This site on a G5 domain-containing protein from Thermomonosporaceae poses a mixed chemical problem. Its short helices and glycine-rich loops set aromatic and aliphatic side chains among polar groups, and a binder must cover the greasy parts while replacing the hydrogen bonds that the polar parts make with water. The binder here is a nanobody, numbered sequentially along its chain. All structures and binding outcomes below come from computer prediction, not measurement.

Target: MRRTPALVLAAALLAASTSACGGGGGGTRPAAADAPKATPTATPRQIVLTVDGRRTTVTTTGRTVREVLAQANVRLGRFYLVKPGLDEPAVDMVRVRLLLSKPVTRKVKVDPPVRRRKNSRLAAWSEKVVKNGRPGEKLVTTAYVRGKKGKRIKAVVEQKVLRRPVARVVEVGPQPSSVGGEAARLNWPALAKCESGGRPNAVNPAGYYGLYQFSLQTWGSVGGTGLPSNAPAAEQTYRAQLLYNKVNGRWQGQWPHCGKYLFG

Starting nanobody: EVQLQESGGGLVQAGGSLRLSCAASGSTFSDKAMGWYRQAPGKQREVVAVIYPGGSTYYVDSVKGRFTISRDNAKNTVYLQMNSLKPEDTAVYYCNVGRGRGGGAYEWGKGTLVTVSS

Backbone model:
């Protein structure tokens, strides 16, 4: 009740009456008889007033933020944030946050975003970091405020970016599922079914991984990194075909039990 | 034939460090992936870390930031630096140089026991 803004109807009515009566003739004034510019008397105007996120439009004759808030019956209490400052001109808008505690400001790091872009000159299924990026910084101000049910809650009441993060840029090579040629035409689905049941994430504790049950040694020999079972199925197939070519089609050493299904 | 010898295991208190070594003999392994695996009692063997010929590495999530795999190609030796050890790291640790796919098992060493006390 004490914080219910009383509209400055008396001031707005006087200012509006004066403006409304004069506004009809302002655009057509005789040019030769223009009166000297009067020293500004508090001409009523509309300004956006936001108090704790609640936006209203008020009519005011106040010049400064302090005067606007006084005319709107906004009581600031002991702790508050106001923009513009109380003694600054109120031009378009005034924002007020009423606080229950002294605001506390701390510096926070902002993680760099990661941007990926294609580079056809890179090796298949490879990545290259071309810019490392840099974290940014922001100021975060917190304070206790009154929540919807009157409860005291801690909130972020202001943020300011001090330094924008610089993105990390990663270039990615082509992602083929096939090496082409004879190897690409073999029955890789049948081999995969025999080796792993067709499961790209299959893991054998004896040290074999993925669709085609690669060893880590063999995976590395065809340019693989990480675990074969963590790679996309298309990469696993691509590298199985690389392996077939690397051994000149001598699949028996690689898939002694299931490799016959490549030809079926 | 490649022979593998793990060493550097032992008893250590939680938070401590150990450095495992695996010396390989019988061939040059600079063009081969090298791995460290572990097996706790009653559990399946799991990969811990891999180092590939190009120098890229892999770590299981539970050891990232604590363990570092490296190798010295001149000595045919792979290392596992284990920092900030936890009781759940208790296991027999194995290295290997996997053979290509050929229906054969990896050649495994005897392993080295790491015991982390609380």
């Amino acid at each position: 009740m004490r914080r219910t803004p009383a509209l400055v109807l008396a001031a707005a009515l006087l200012a509006a009456s004066t403006s409304a009566c004069g506004g009809g003739g302002g655009g057509t004034r005789p040019a030769a008889a223009d009166a000297p510019k009067a020293t500004p008397t508090a001409t009523p105007r509309q300004i956006v007033l936001t108090v704790d996120g609640r936006r209203t439009t008020v009519t005011t004759t106040g010049r400064t933020v302090r005067e606007v808030l006084a005319q709107a019956n906004v009581r600031l209490g002991r702790f508050y944030l106001v923009k513009p400052g109380l003694d600054e001109p109120a031009v378009d808008m005034v924002r007020v946050r009423l606080l229950l505690s002294k605001p506390v400001t701390r510096k926070v790091k902002v993680d760099p975003p990661v941007r990926r872009r294609k580079n056809s000159r890179l090796a298949a299924w490879s990545e290259k970091v071309v810019k490392n990026g840099r974290p940014g910084e922001k100021l975060v101000t917190t304070a206790y405020v009154r929540g919807k049910k009157g409860k005291r809650i801690k909130a972020v009441v202001e943020q300011k970016v001090l330094r924008r993060p610089v993105a990390r840029v990663v270039e990615v090579g082509p992602q083929p599922s096939s090496v082409g040629g004879e190897a690409a035409r073999l029955n890789w689905p049948a081999l995969a079914k025999c080796e792993s049941g067709g499961r790209p994430n299959a893991v054998n504790p004896a040290g074999y991984y993925g669709l085609y049950q690669f060893s880590l040694q063999t995976w590395g020999s065809v340019g693989g990194t990480g675990l074969p079972s963590n790679a996309p199925a298309a990469e696993q197939t691509y590298r199985a075909q690389l392996l077939y070519n690397k051994v000149n089609g001598r699949w028996q050493g690689q898939w002694p039990h299931c490799g016959k299904y490549l030809f079926g | 034939e490649v022979q593998l010898q793990e060493s550097g295991g032992g008893l250590v208190q939680a938070g401590g460090s150990l450095r495992l070594s695996c010396a390989a003999s019988g061939s040059t392994f600079s063009d081969k992936a090298m791995g460290w695996y572990r097996q706790a009692p009653g559990k399946q063997r799991e990969v811990v870390a891999v180092i590939y010929p190009g120098g890229s590495t892999y770590y299981v999530d539970s050891v990232k930031g604590r363990f570092t795999i490296s190798r010295d190609n001149a000595k045919n030796t792979v290392y596992l630096q284990m920092n900030s050890l936890k009781p759940e790291d208790t296991a027999v640790y194995y290295c290997n140089v996997g053979r290509g796919r050929g229906g054969g098992a990896y050649e495994w060493g005897k392993g080295t026991l790491v015991t982390v006390s609380s």

## Variant 1

Problem: What does Y52R, in CDR2, do to the starting design?

Solution: Predicted affinity is lower. The binder's Tyr52 lies against target Trp219, Gly220, Thr225 and Gly226 and hydrogen-bonds to the Gly226 backbone. The arginine variant cannot be placed reliably. A flat ring probably suits this glycine-rich surface better than a flexible, charged chain.

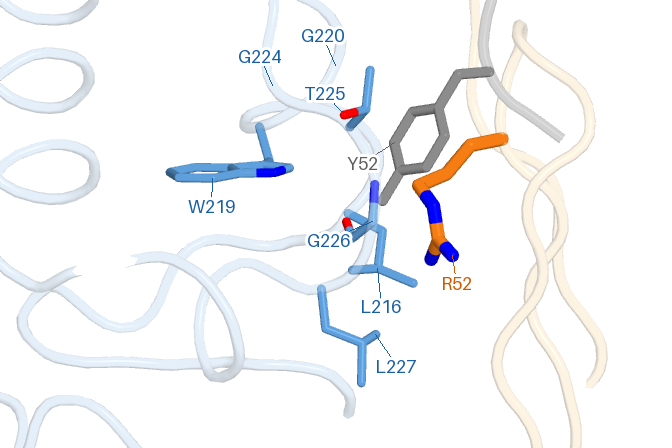
Y52R near target Trp219, Gly220, Thr225 and Gly226, with the old side chain gray, the new one orange and target residues blue. Dashes in these pictures mark polar contacts in a single prediction; the description keeps to bonds found in a majority of the models.

## Variant 2

Problem: How does Y106W, in CDR3, compare with the starting design?

Solution: It comes out behind in the prediction. The binder's Tyr106 rests on target Ala206, Gly207 and Ser215 and hydrogen-bonds to the backbones of Gly207 and Leu216. With tryptophan, the pose is uncertain. The larger ring lacks tyrosine's hydroxyl and may be unable to reproduce those bonds.

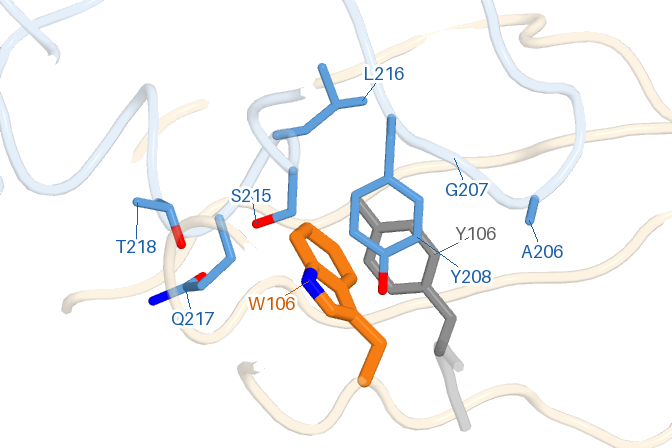
Y106W, overlaid on the earlier pose, near target Gly207, Ser215 and Leu216.

## Variant 3

Problem: What follows from R101S, in CDR3?

Solution: The variant ranks higher and becomes the running best. The binder's Arg101 has no consistent partner, and serine only grazes target Thr218 and Gln254. Such light contact explains little, though shedding a long, charged side chain may help the loop settle.

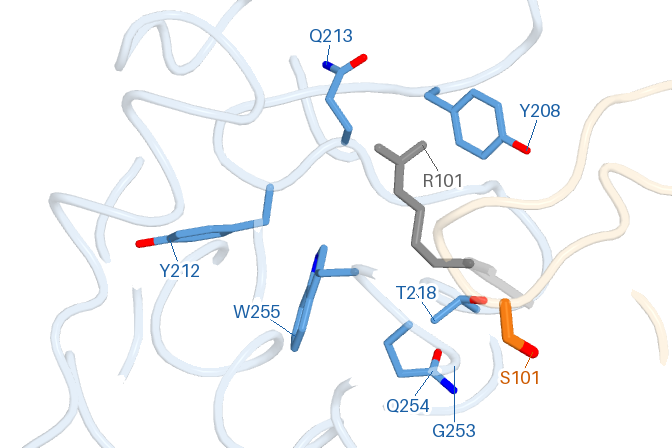
R101S near target Thr218 and Gln254.

## Variant 4

Problem: With Ser101 in the binder, how does A33N in CDR1 fare?

Solution: It is predicted to be strongly deleterious. The binder's Ala33 sits against target Leu216, and its backbone hydrogen-bonds to Gln217. The asparagine variant has no dependable pose, perhaps because so close an approach leaves little room for a larger side chain.

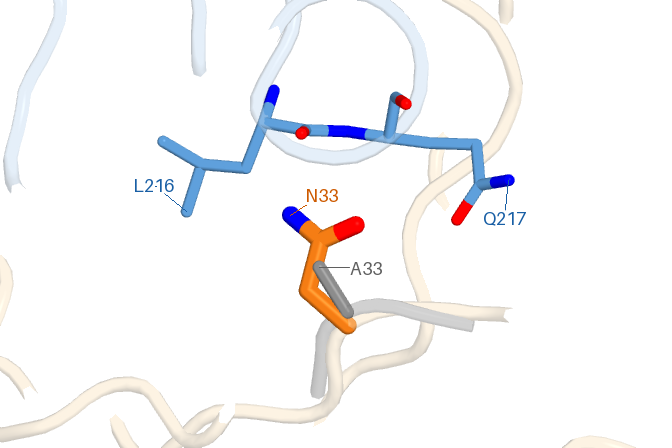
A33N, overlaid on the earlier pose, beside target Leu216 and Gln217.

## Variant 5

Problem: How does G102N, in CDR3, compare with the running best?

Solution: Predicted affinity is much higher, and the replacement is kept. The binder's Gly102 only skims the target. Asparagine nestles against target Phe214, Thr218 and Gln254, hydrogen-bonds to Thr218 and the Ser215 backbone, and bonds through its own backbone to Gln254. The binder's Ser101 and Gly103 also gain hydrogen bonds to the target's Gly253 backbone. An amide both donates and accepts hydrogen bonds, which plausibly lets it anchor the loop here.

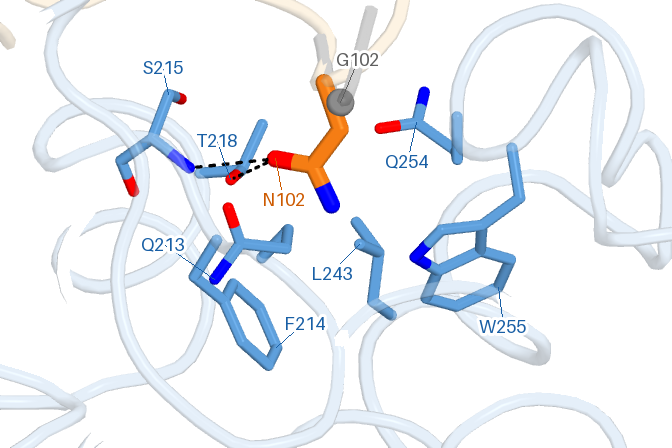
G102N among target Phe214, Ser215, Thr218 and Gln254.

## Variant 6

Problem: What does A33N do now that the binder carries R101S+G102N?

Solution: The variant ranks far lower. Asparagine keeps the backbone bond to target Gln217 and presses against Leu216 and Gln217, while the binder's Tyr106 gains contact with Ala206. However, the binder's Lys32 loses target Gln217, and Tyr52 loses Trp219 and Thr225. The added bulk seems to dislodge its neighbors.

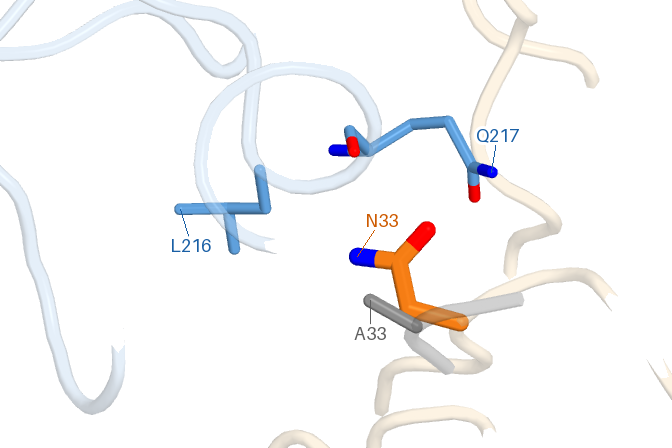
A33N beside target Leu216 and Gln217.

## Variant 7

Problem: What is the effect of D31L, in CDR1?

Solution: It is predicted to be neutral and is not kept. Aspartate and leucine alike merely brush target Gln217, so their chemistry probably matters little. The binder's Ser101 loses its bond to target Gly253, and Asn102 loses its Phe214 contact and Ser215 backbone bond, yet the ranking hardly moves, which the contacts do not explain.

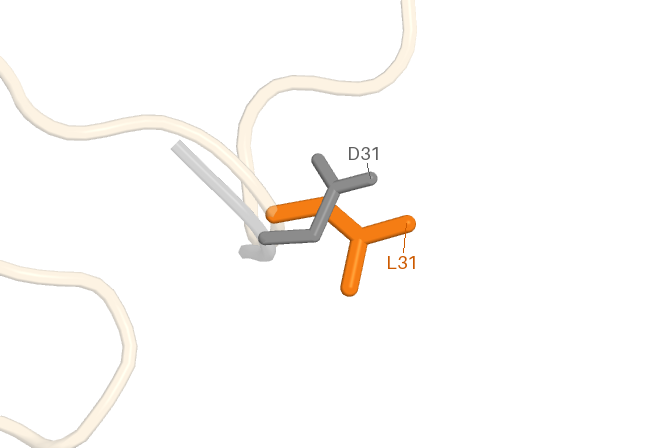
D31L, with no target residue near enough to be drawn.

## Variant 8

Problem: Where does R99Y, in CDR3, leave the design?

Solution: It falls far behind in the prediction. The binder's Arg99 lightly touches target Ser215, Gln217 and Thr218, whereas tyrosine grazes only Gln217. The binder's Ser101 gains contact with target Gln254, but Gly103 loses its backbone bond to Gly253. The ring may disturb the loop's shape, although these small shifts do not fully account for the drop.

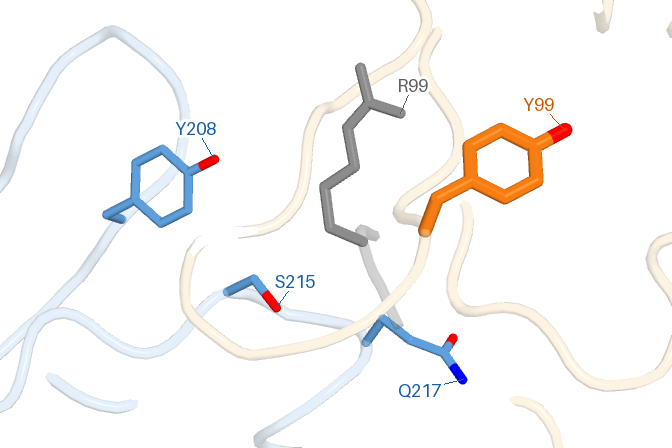
R99Y near target Tyr208, Ser215 and Gln217.

## Variant 9

Problem: How does A105G, in CDR3, compare with the running best?

Solution: It is predicted to be beneficial and is carried forward. Either residue makes only glancing contact with target Tyr208. The backbone bond to Tyr208 passes from the binder's Gly104 to Asn102, which also gains a bond to the target's Gln254 backbone, while the binder's Lys32 loses Gln217. Glycine's backbone freedom may let the loop seat Asn102 more snugly.

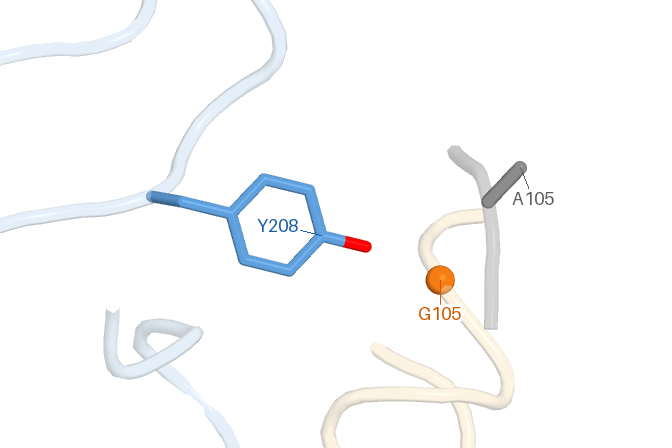
A105G beside target Tyr208.

## Variant 10

Problem: How does A33N fare on a binder carrying R101S+G102N+A105G?

Solution: Predicted affinity is much lower. Asparagine retains the backbone bond to target Gln217, leans on that residue and adds a bond to the Leu216 backbone, and the binder's Trp108 reaches Ala206. But the binder's Tyr52 no longer lies against target Trp219, Thr225 or Gly226. A local hydrogen bond apparently cannot repay that loss.

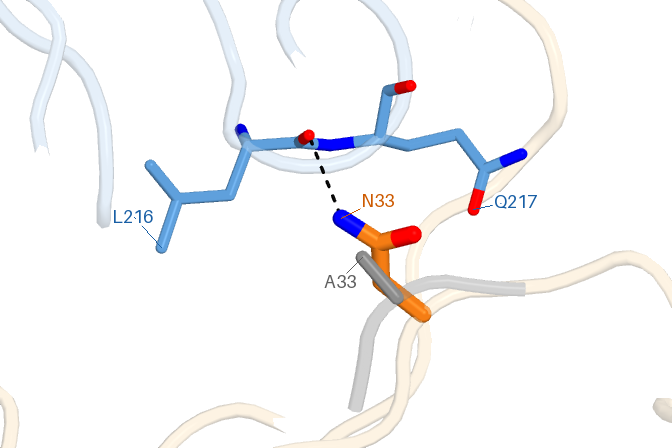
A33N next to target Leu216 and Gln217.

## Variant 11

Problem: What does Y52R do to the current running best?

Solution: The variant ranks far lower. The binder's Tyr52 still covers target Trp219, Gly220, Thr225 and Gly226 and bonds to the Gly226 backbone, while arginine again yields no trustworthy pose. The remodeled CDR3 does not appear to make this ring dispensable.

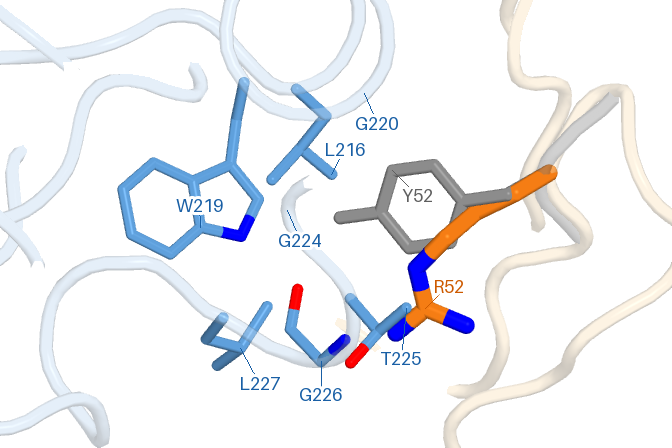
Y52R, overlaid on the earlier pose, near target Trp219, Gly220, Thr225 and Gly226.

## Variant 12

Problem: What follows from G105D, in CDR3?

Solution: It is predicted to be strongly deleterious. Aspartate, like glycine, only brushes target Tyr208. The binder's Gly104 regains its bond to Tyr208, but Asn102 loses its bond to the target's Ser215 side chain and its own backbone bonds to Tyr208 and Gln254. As with alanine, a side chain here seems to restrict the loop, and charge may add to the cost.

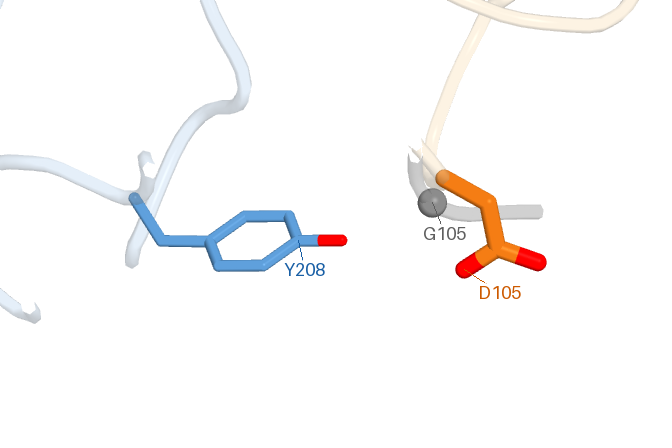
G105D beside target Tyr208.

## Variant 13

Problem: How does Y58S, in CDR2, compare with the running best?

Solution: It comes out behind in the prediction. The binder's Tyr58 spans target Gly226 and Leu227, but serine reaches only Gly226. Although the binder's Lys32 regains target Gln217, losing the ring's nonpolar contact with leucine probably matters more.

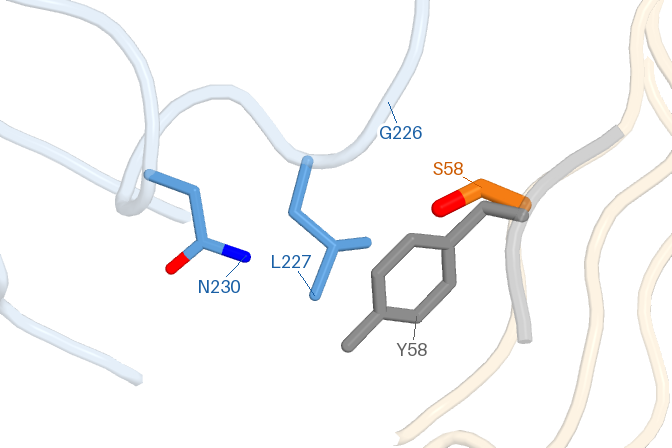
Y58S near target Gly226 and Leu227.

## Variant 14

Problem: What is the effect of A33I, in CDR1?

Solution: Predicted affinity is much lower. The binder's Ala33 makes its backbone bond to target Gln217, whereas the isoleucine variant cannot be positioned with confidence. Since polar and nonpolar replacements both lose here, size is the likelier obstacle.

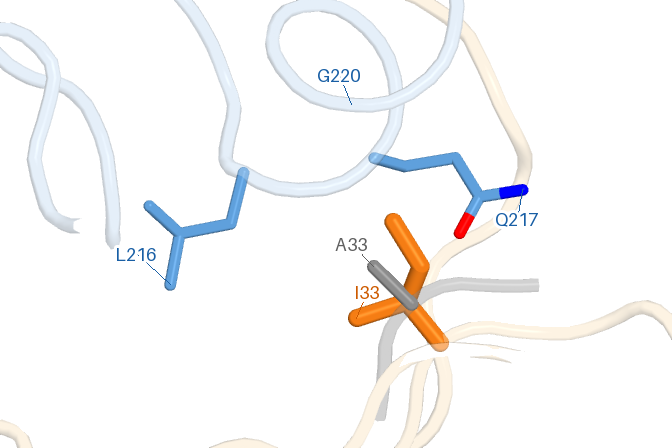
A33I near target Leu216, Gln217 and Gly220.

## What the predictions favor

The best design overall is variant 9, carrying R101S+G102N+A105G. It ranks far above the start, and its interface is predicted with confidence.

Final nanobody: EVQLQESGGGLVQAGGSLRLSCAASGSTFSDKAMGWYRQAPGKQREVVAVIYPGGSTYYVDSVKGRFTISRDNAKNTVYLQMNSLKPEDTAVYYCNVGRGSNGGGYEWGKGTLVTVSS

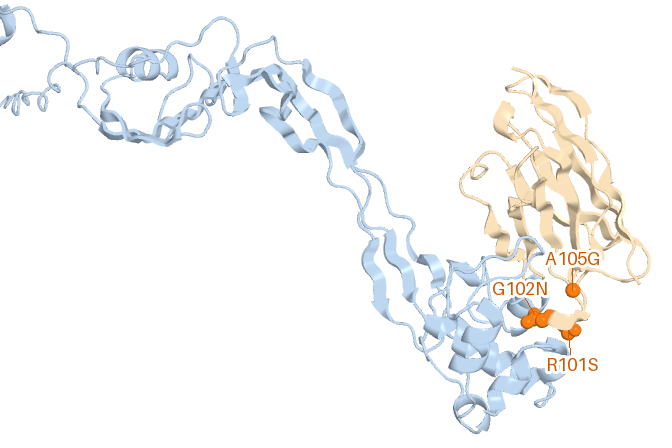
The final complex, with the target pale blue, the binder pale orange and side chains that differ from the start as orange spheres.

In the binder's CDR3, the predictions favor asparagine at 102, hydrogen-bonding with target Tyr208, Gln213, Ser215, Thr218 and Gln254. Around it they favor small residues: serine at 101, which joins Gly103 in bonding to the target's Gly253 backbone, and glycine at 105.

They also favor keeping the binder's tyrosines: Tyr52 across the target surface from Trp219 to Gly226, Tyr58 on Leu227, and Tyr106 bonded to the Gly207 and Leu216 backbones. Binder position 33 does best as alanine, with its backbone bonded to target Gln217. The binder's Tyr37, Gln44, Val47 and Val50 meet target Tyr209, Pro205, Leu227 and Leu216, respectively, but remain untested, while position 31 accepts aspartate or leucine.

The changes to avoid in the binder, by these predictions, are added bulk at 33, arginine at 52, serine at 58, tyrosine at 99, aspartate at 105 and tryptophan at 106.